# A nanobody against a Clostridium chauvoei HTH domain

The surface this nanobody covers, on an HTH domain-containing protein from Clostridium chauvoei, is a largely hydrophobic patch formed by two helices and the loops at both ends of the chain.

Target: MTGRVLIILRILSDKKIHTLEELSYKSEIPSSTIRRYINSFKDFGVEIESTRGPYGGYILKKFYYM

Starting binder: QVQLVESGGGLVQAGGSLRLSCAASGRTSDIFKMGWFRQAQGKEREFVATIITISGRTYYTNSVKGRFTISRDDATNTVYLQMNSLKPEDTAIYYCAARPLYYDDDSGRIVSETYWGQGTQVTVSS

Backbone model:
Amino acid sequence: MTGRVLIILRILSDKKIHTLEELSYKSEIPSSTIRRYINSFKDFGVEIESTRGPYGGYILKKFYYM
Amino acid sequence: QVQLVESGGGLVQAGGSLRLSCAASGRTSDIFKMGWFRQAQGKEREFVATIITISGRTYYTNSVKGRFTISRDDATNTVYLQMNSLKPEDTAIYYCAARPLYYDDDSGRIVSETYWGQGTQVTVSS
């Protein structure tokens, strides 16, 4: 079993853009929860870039241990 | 809450081999990386090897490259350190470490802290 934060990081580890809906569907984690995780990554030093739009996307830019 | 139990230490002659094991229990689903550190008498604890759980990537300190291999069994949450071509300079207490990554609802933050085992002695005689 893999923890919820680690599931999101694993999906993002391909360094491609993923929409919030795609992240939610693939992880089975609610979108609102994923937003909280991503906002918290900034304080932890994980660099995730977001894009605008109705389905907003995320891309992992930098995490030293990946 | 993660508990770590090391095993496999002992006395071995230079050039010999040992395999250390570290079994993790408790909240193991959040473990992001596991690894080994060592502490020789009168010295500070130093990094030896680590493995990243979600990618399988491994990292080693230079003095053990080519001699030591870290691996992990996901099914048992156990990490191994295969130590070959041992030298007297490898004599130390070897500690298993695990570092989880999880979101703490109470604090609203990502939490990451290191858990340590009690250590296992490795002694390499010349």

The target's helices present Val5, Leu6, Leu9, Phe41 and Phe44, while its tail adds Phe63, Tyr65 and Met66. Numbering is sequential along each chain and follows no antibody scheme. Every structure and outcome here is a computed prediction, not a laboratory measurement.

Each step alters the binder and is compared with the reference, the best design so far. Substitutions carry forward only when the reference changes.

## 1. Positions 30, 101 and 110

Asparagine in place of Asp30, isoleucine in place of Leu101 and proline in place of Ile110 are together expected to reduce affinity greatly. In the reference, Leu101 and Ile110 of CDR3 both rest against target Phe44, while Asp30 only grazes the target. The variant has no reliable pose. Proline may distort the loop, but the effects cannot be separated.

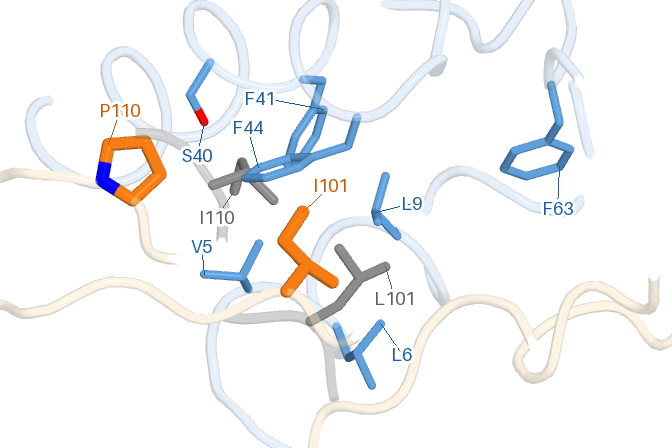
Isoleucine in place of Leu101 and proline in place of Ile110, with old side chains gray, new ones orange and target residues, including Leu6 and Phe44, blue. Only one of the repeated predictions is pictured each time, with dashes for its possible hydrogen bonds; some don't hold up in repeat predictions, and the text doesn't count them.

## 2. Position 54

Valine in place of Ile54 is expected to reduce affinity. This CDR2 residue still meets target Leu6, Leu9 and Arg10, though being a carbon smaller, it probably fills the space less well. Other contacts shift too, with binder Leu101 leaving target Leu6.

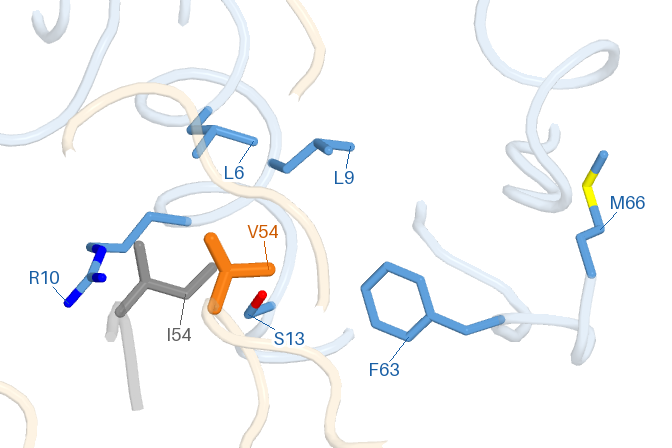
Valine in place of Ile54, beside target Leu6, Leu9 and Arg10.

## 3. Position 30

Putting tyrosine in place of Asp30 is expected to reduce affinity. The ring settles against target Gly3, which aspartate only brushes, but neighboring Ser29 in CDR1 loses its backbone hydrogen bond to that glycine. The added bulk may displace the loop.

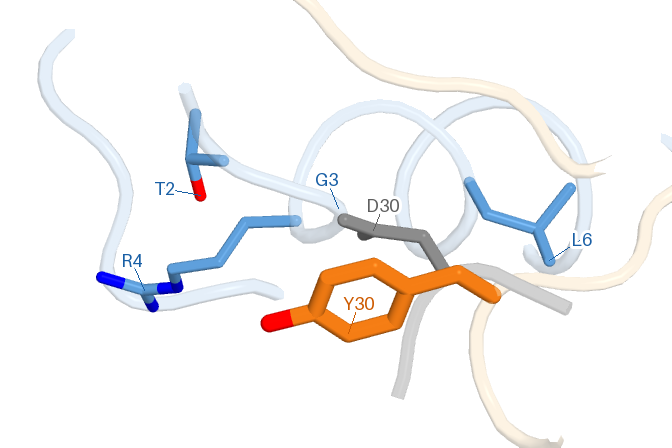
Tyrosine in place of Asp30, near target Gly3 and Arg4.

## 4. Position 55

Threonine in place of Ser55 is expected to enhance affinity, and the variant becomes the reference. Serine has no consistent partner, whereas threonine lightly touches target Ser13, and binder Leu101 gains target Val5. The branched side chain may steady CDR2.

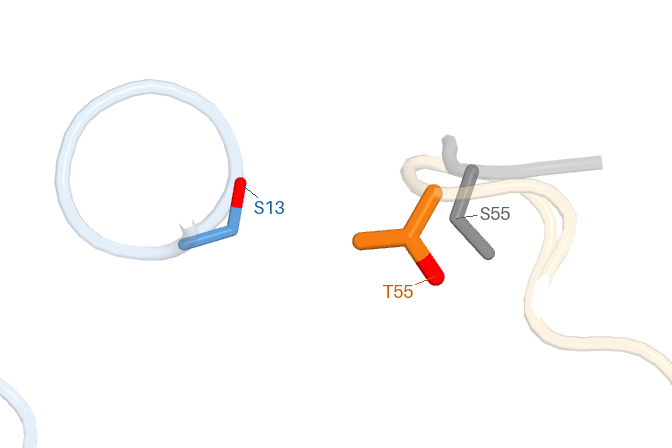
Threonine in place of Ser55, beside target Ser13.

## 5. Positions 55, 109 and 110

This step combines serine in place of Thr55, tyrosine in place of Arg109 and arginine in place of Ile110, and is expected to reduce affinity sharply. No dependable pose emerges. Thr55 and Arg109 only skim the target in the reference, but Ile110 sits among target Val5, Ser40, Phe41 and Phe44, where burying a charge is probably costly.

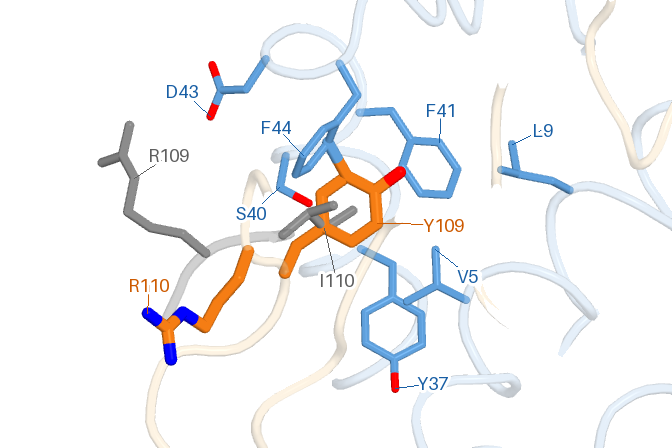
Tyrosine in place of Arg109 and arginine in place of Ile110, near target Ser40, Phe41 and Phe44.

## 6. Positions 29, 30 and 31

Threonine in place of Ser29, serine in place of Asp30 and arginine in place of Ile31 are expected to reduce affinity markedly. In the reference, this CDR1 stretch hydrogen-bonds to target Gly3 and brushes target Leu6. The variant's placement is uncertain, so contacts cannot identify the cause.

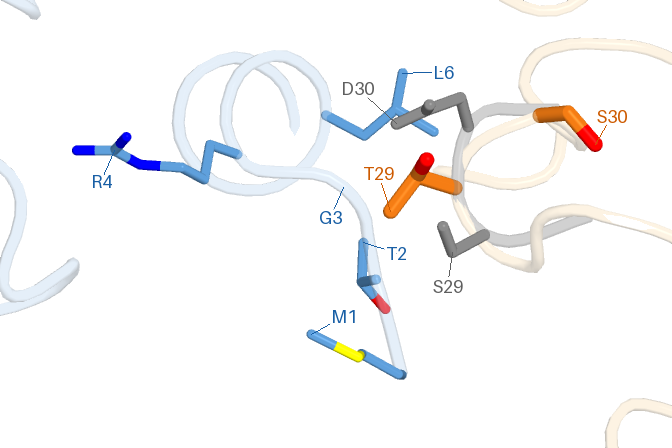
Threonine in place of Ser29 and serine in place of Asp30, overlaid on the reference pose near target Thr2 and Gly3.

## 7. Position 99

Tryptophan in place of Arg99 is expected to reduce affinity greatly. Arginine lies against target Met66 and hydrogen-bonds to its backbone, while tryptophan makes no lasting contact. The bond from binder Ser29 to target Gly3 also disappears, suggesting that the rigid ring shifts the nanobody.

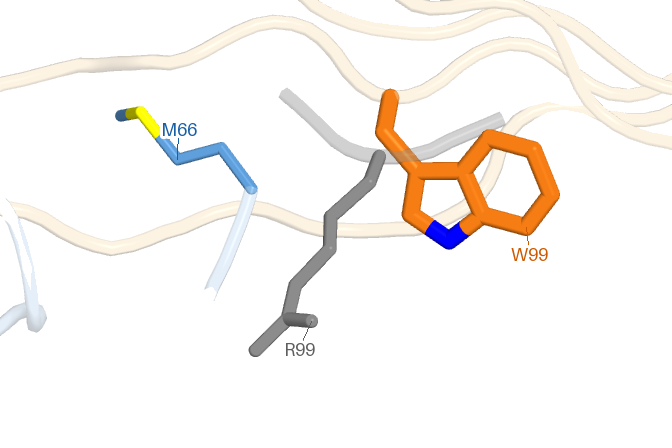
Tryptophan in place of Arg99, with target Met66.

## 8. Position 54

Valine in place of Ile54, now alongside Thr55, is expected to reduce affinity again. Its target partners remain Leu6, Leu9 and Arg10, so the contacts alone do not explain the loss. A looser fit remains plausible.

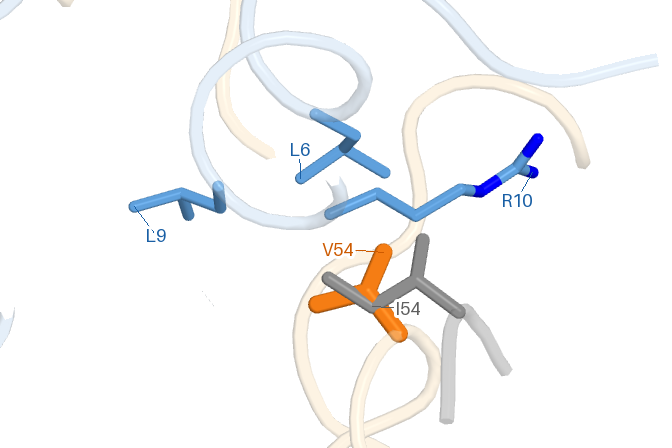
Valine in place of Ile54, facing target Leu6, Leu9 and Arg10.

## 9. Positions 59, 100 and 107

Together, arginine in place of Tyr59, leucine in place of Pro100 and threonine in place of Ser107 are expected to enhance affinity, and all three enter the reference. None touches the target consistently before or after, although binder Arg99 gains target Tyr65. The benefit may be indirect, and no single substitution can be credited.

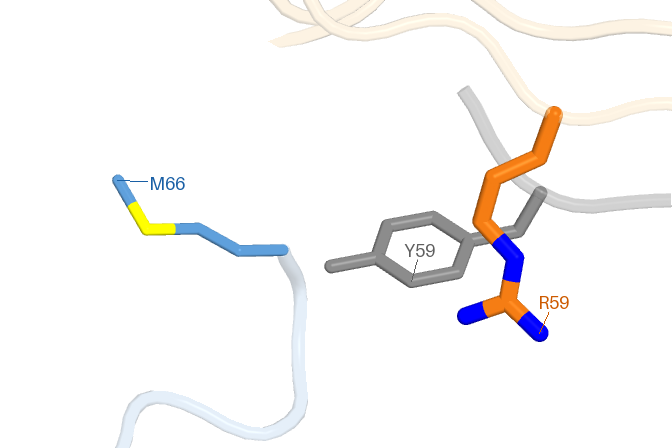
Arginine in place of Tyr59, with target Met66.

## 10. Position 103

With phenylalanine in place of Tyr103, affinity is expected to stay about the same, so the reference stands. This CDR3 ring keeps target Arg36 and Tyr37 but loses target Ser40, suggesting that the hydroxyl adds little.

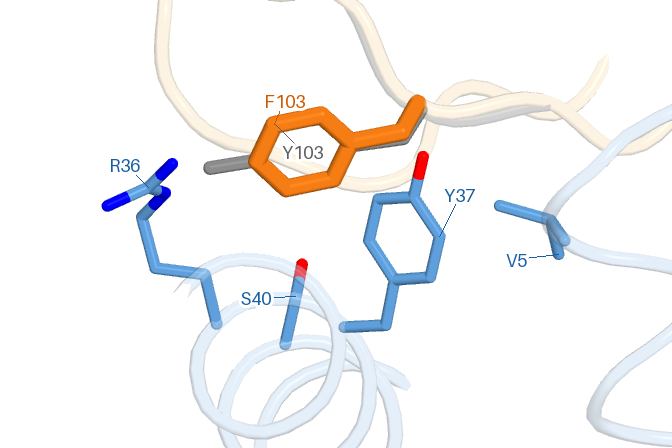
Phenylalanine in place of Tyr103, near target Arg36, Tyr37 and Ser40.

## 11. Positions 32, 103 and 110

Alanine in place of Phe32, phenylalanine in place of Tyr103 and leucine in place of Ile110 are expected to reduce affinity. Phe32 spans target Leu6, Phe63, Tyr65 and Met66, of which alanine keeps only Tyr65. Phe103 behaves as before and Leu110 retains isoleucine's partners, making lost packing at position 32 the likeliest cause.

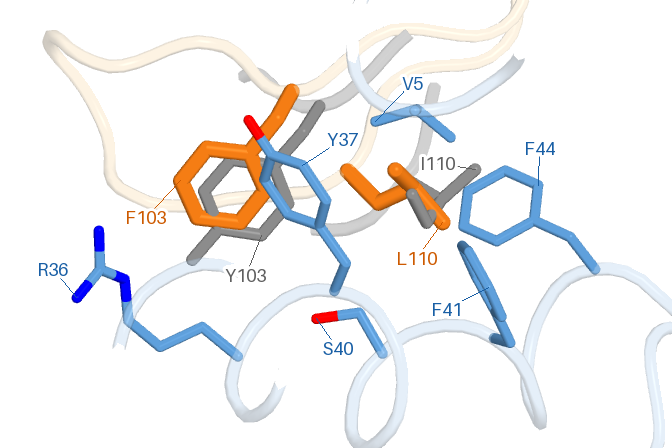
Leucine in place of Ile110 and phenylalanine in place of Tyr103, near target Tyr37, Phe41 and Phe44.

## 12. Position 112

Isoleucine in place of Ser112 is expected to reduce affinity. It keeps serine's contact with target Phe44 and adds target Tyr65, but binder Arg99 loses that same tyrosine. The larger side chain may simply crowd out a neighbor.

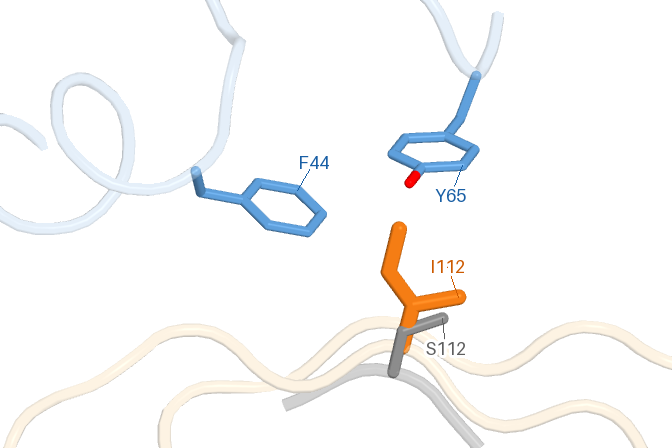
Isoleucine in place of Ser112, beside target Phe44 and Tyr65.

## 13. Positions 52, 99 and 102

Combining glycine in place of Ile52, threonine in place of Arg99 and glutamate in place of Tyr102 is expected to reduce affinity sharply. Position 52 nearly lets go of target Met66, position 99 leaves target Tyr65, and position 102 still only grazes target Val5. New contacts, including a salt bridge from binder Arg109 to target Asp43, apparently cannot offset the looser grip on the tail and the loss of binder Ser29's hydrogen bond.

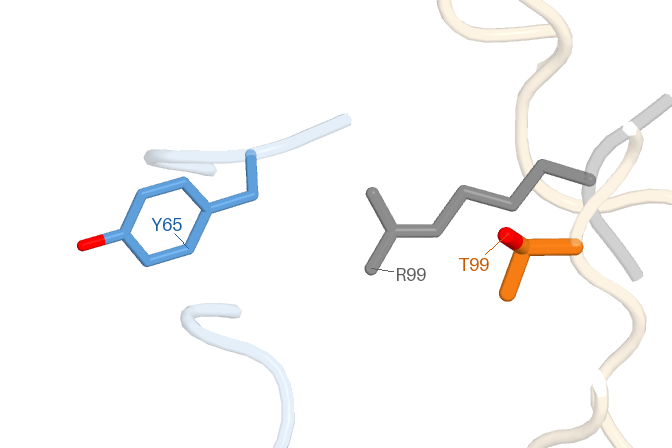
Threonine in place of Arg99, with target Tyr65.

## 14. Position 101

Glutamine in place of Leu101 is expected to reduce affinity greatly. Leucine nestles among target Val5, Leu6, Phe44 and Phe63, and this one change leaves the binder without a credible pose. A polar amide would probably shed water here without finding hydrogen-bond partners.

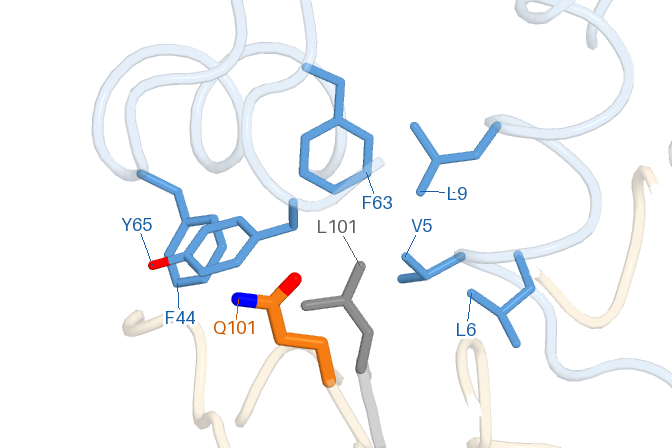
Glutamine in place of Leu101, overlaid on the reference pose among target Val5, Leu6, Phe44 and Phe63.

## 15. Position 110

On its own, leucine in place of Ile110 is expected to leave affinity essentially unchanged, and the reference keeps isoleucine. Both hydrophobic isomers contact target Val5, Ser40, Phe41 and Phe44. This strengthens the case against alanine in step 11.

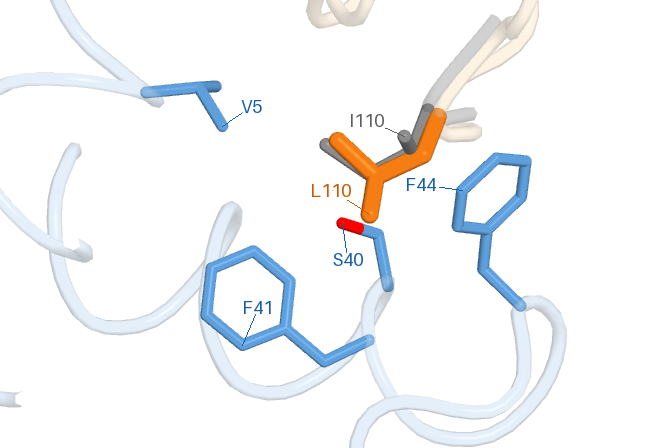
Leucine in place of Ile110, among target Val5, Ser40, Phe41 and Phe44.

## 16. Position 32

Leucine in place of Phe32 is expected to enhance affinity, giving a new reference. It keeps target Leu6, Phe63 and Met66 but releases Tyr65. Binder Leu101 also loses target Val5, and binder Tyr103 loses target Arg36. Those losses do not explain the gain, but leucine may fit more comfortably than a ring while supplying bulk that alanine lacks.

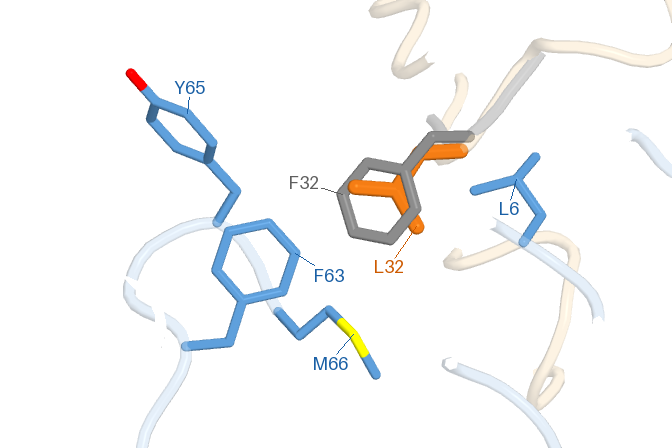
Leucine in place of Phe32, near target Leu6, Phe63, Tyr65 and Met66.

## 17. Positions 31, 33 and 102

Methionine in place of Ile31, phenylalanine in place of Lys33 and leucine in place of Tyr102 are expected to reduce affinity markedly. Met31, like isoleucine, only brushes the target, and position 102 moves from target Val5 to Met1. Phe33 meets target Tyr65 but cannot reproduce lysine's hydrogen bond to its backbone, and binder Ser29 detaches from the target's N-terminus. Either loss could outweigh the contacts gained elsewhere.

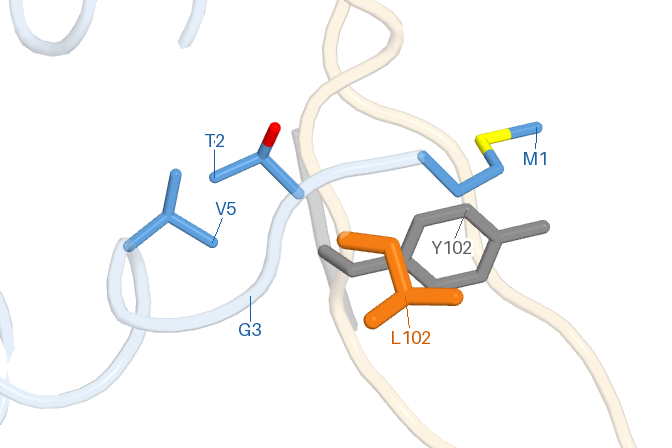
Leucine in place of Tyr102, near target Met1 and Val5.

## What this target wants

The best design comes from step 16 and is expected to bind far more strongly than the start. It carries Leu32, Thr55, Arg59, Leu100 and Thr107.

Final binder: QVQLVESGGGLVQAGGSLRLSCAASGRTSDILKMGWFRQAQGKEREFVATIITITGRTRYTNSVKGRFTISRDDATNTVYLQMNSLKPEDTAIYYCAARLLYYDDDTGRIVSETYWGQGTQVTVSS

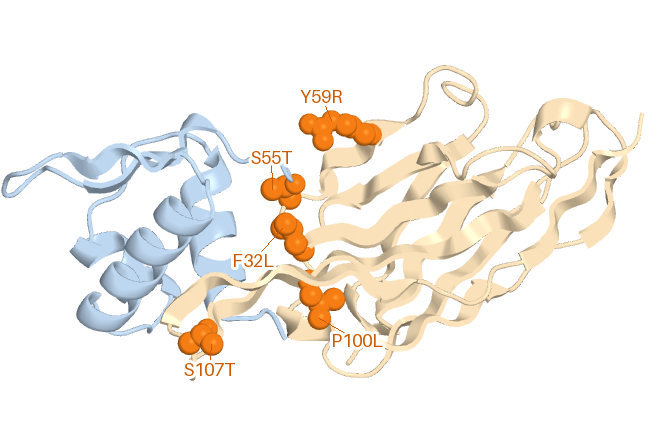
The final complex, with the target pale blue, the binder pale orange and side chains that differ from the start as orange spheres.

The predictions favor medium-sized hydrophobic side chains at the center of the binder's interface: leucine at 32 and 101 against target Leu6 and Phe63, isoleucine at 54 along the first helix, and isoleucine or leucine at 110 against target Phe41 and Phe44. Nearby, they favor threonine at 55, serine over isoleucine at 112, and either tyrosine or phenylalanine at 103.

Hydrogen bonds surround this core in the final model. The backbones of binder Ser29 and Gly108 engage target Gly3 and Ser40, while binder Lys33 and Arg59 reach the backbone of the target's tail, where binder Arg99 also rests.

The predictions argue against polar or charged residues in the core, shrinking position 54, cutting position 32 down to alanine, replacing Arg99, or pulling Ser29 off the target. They favor a well-fitted core with its rim intact, even over variants that add new contacts.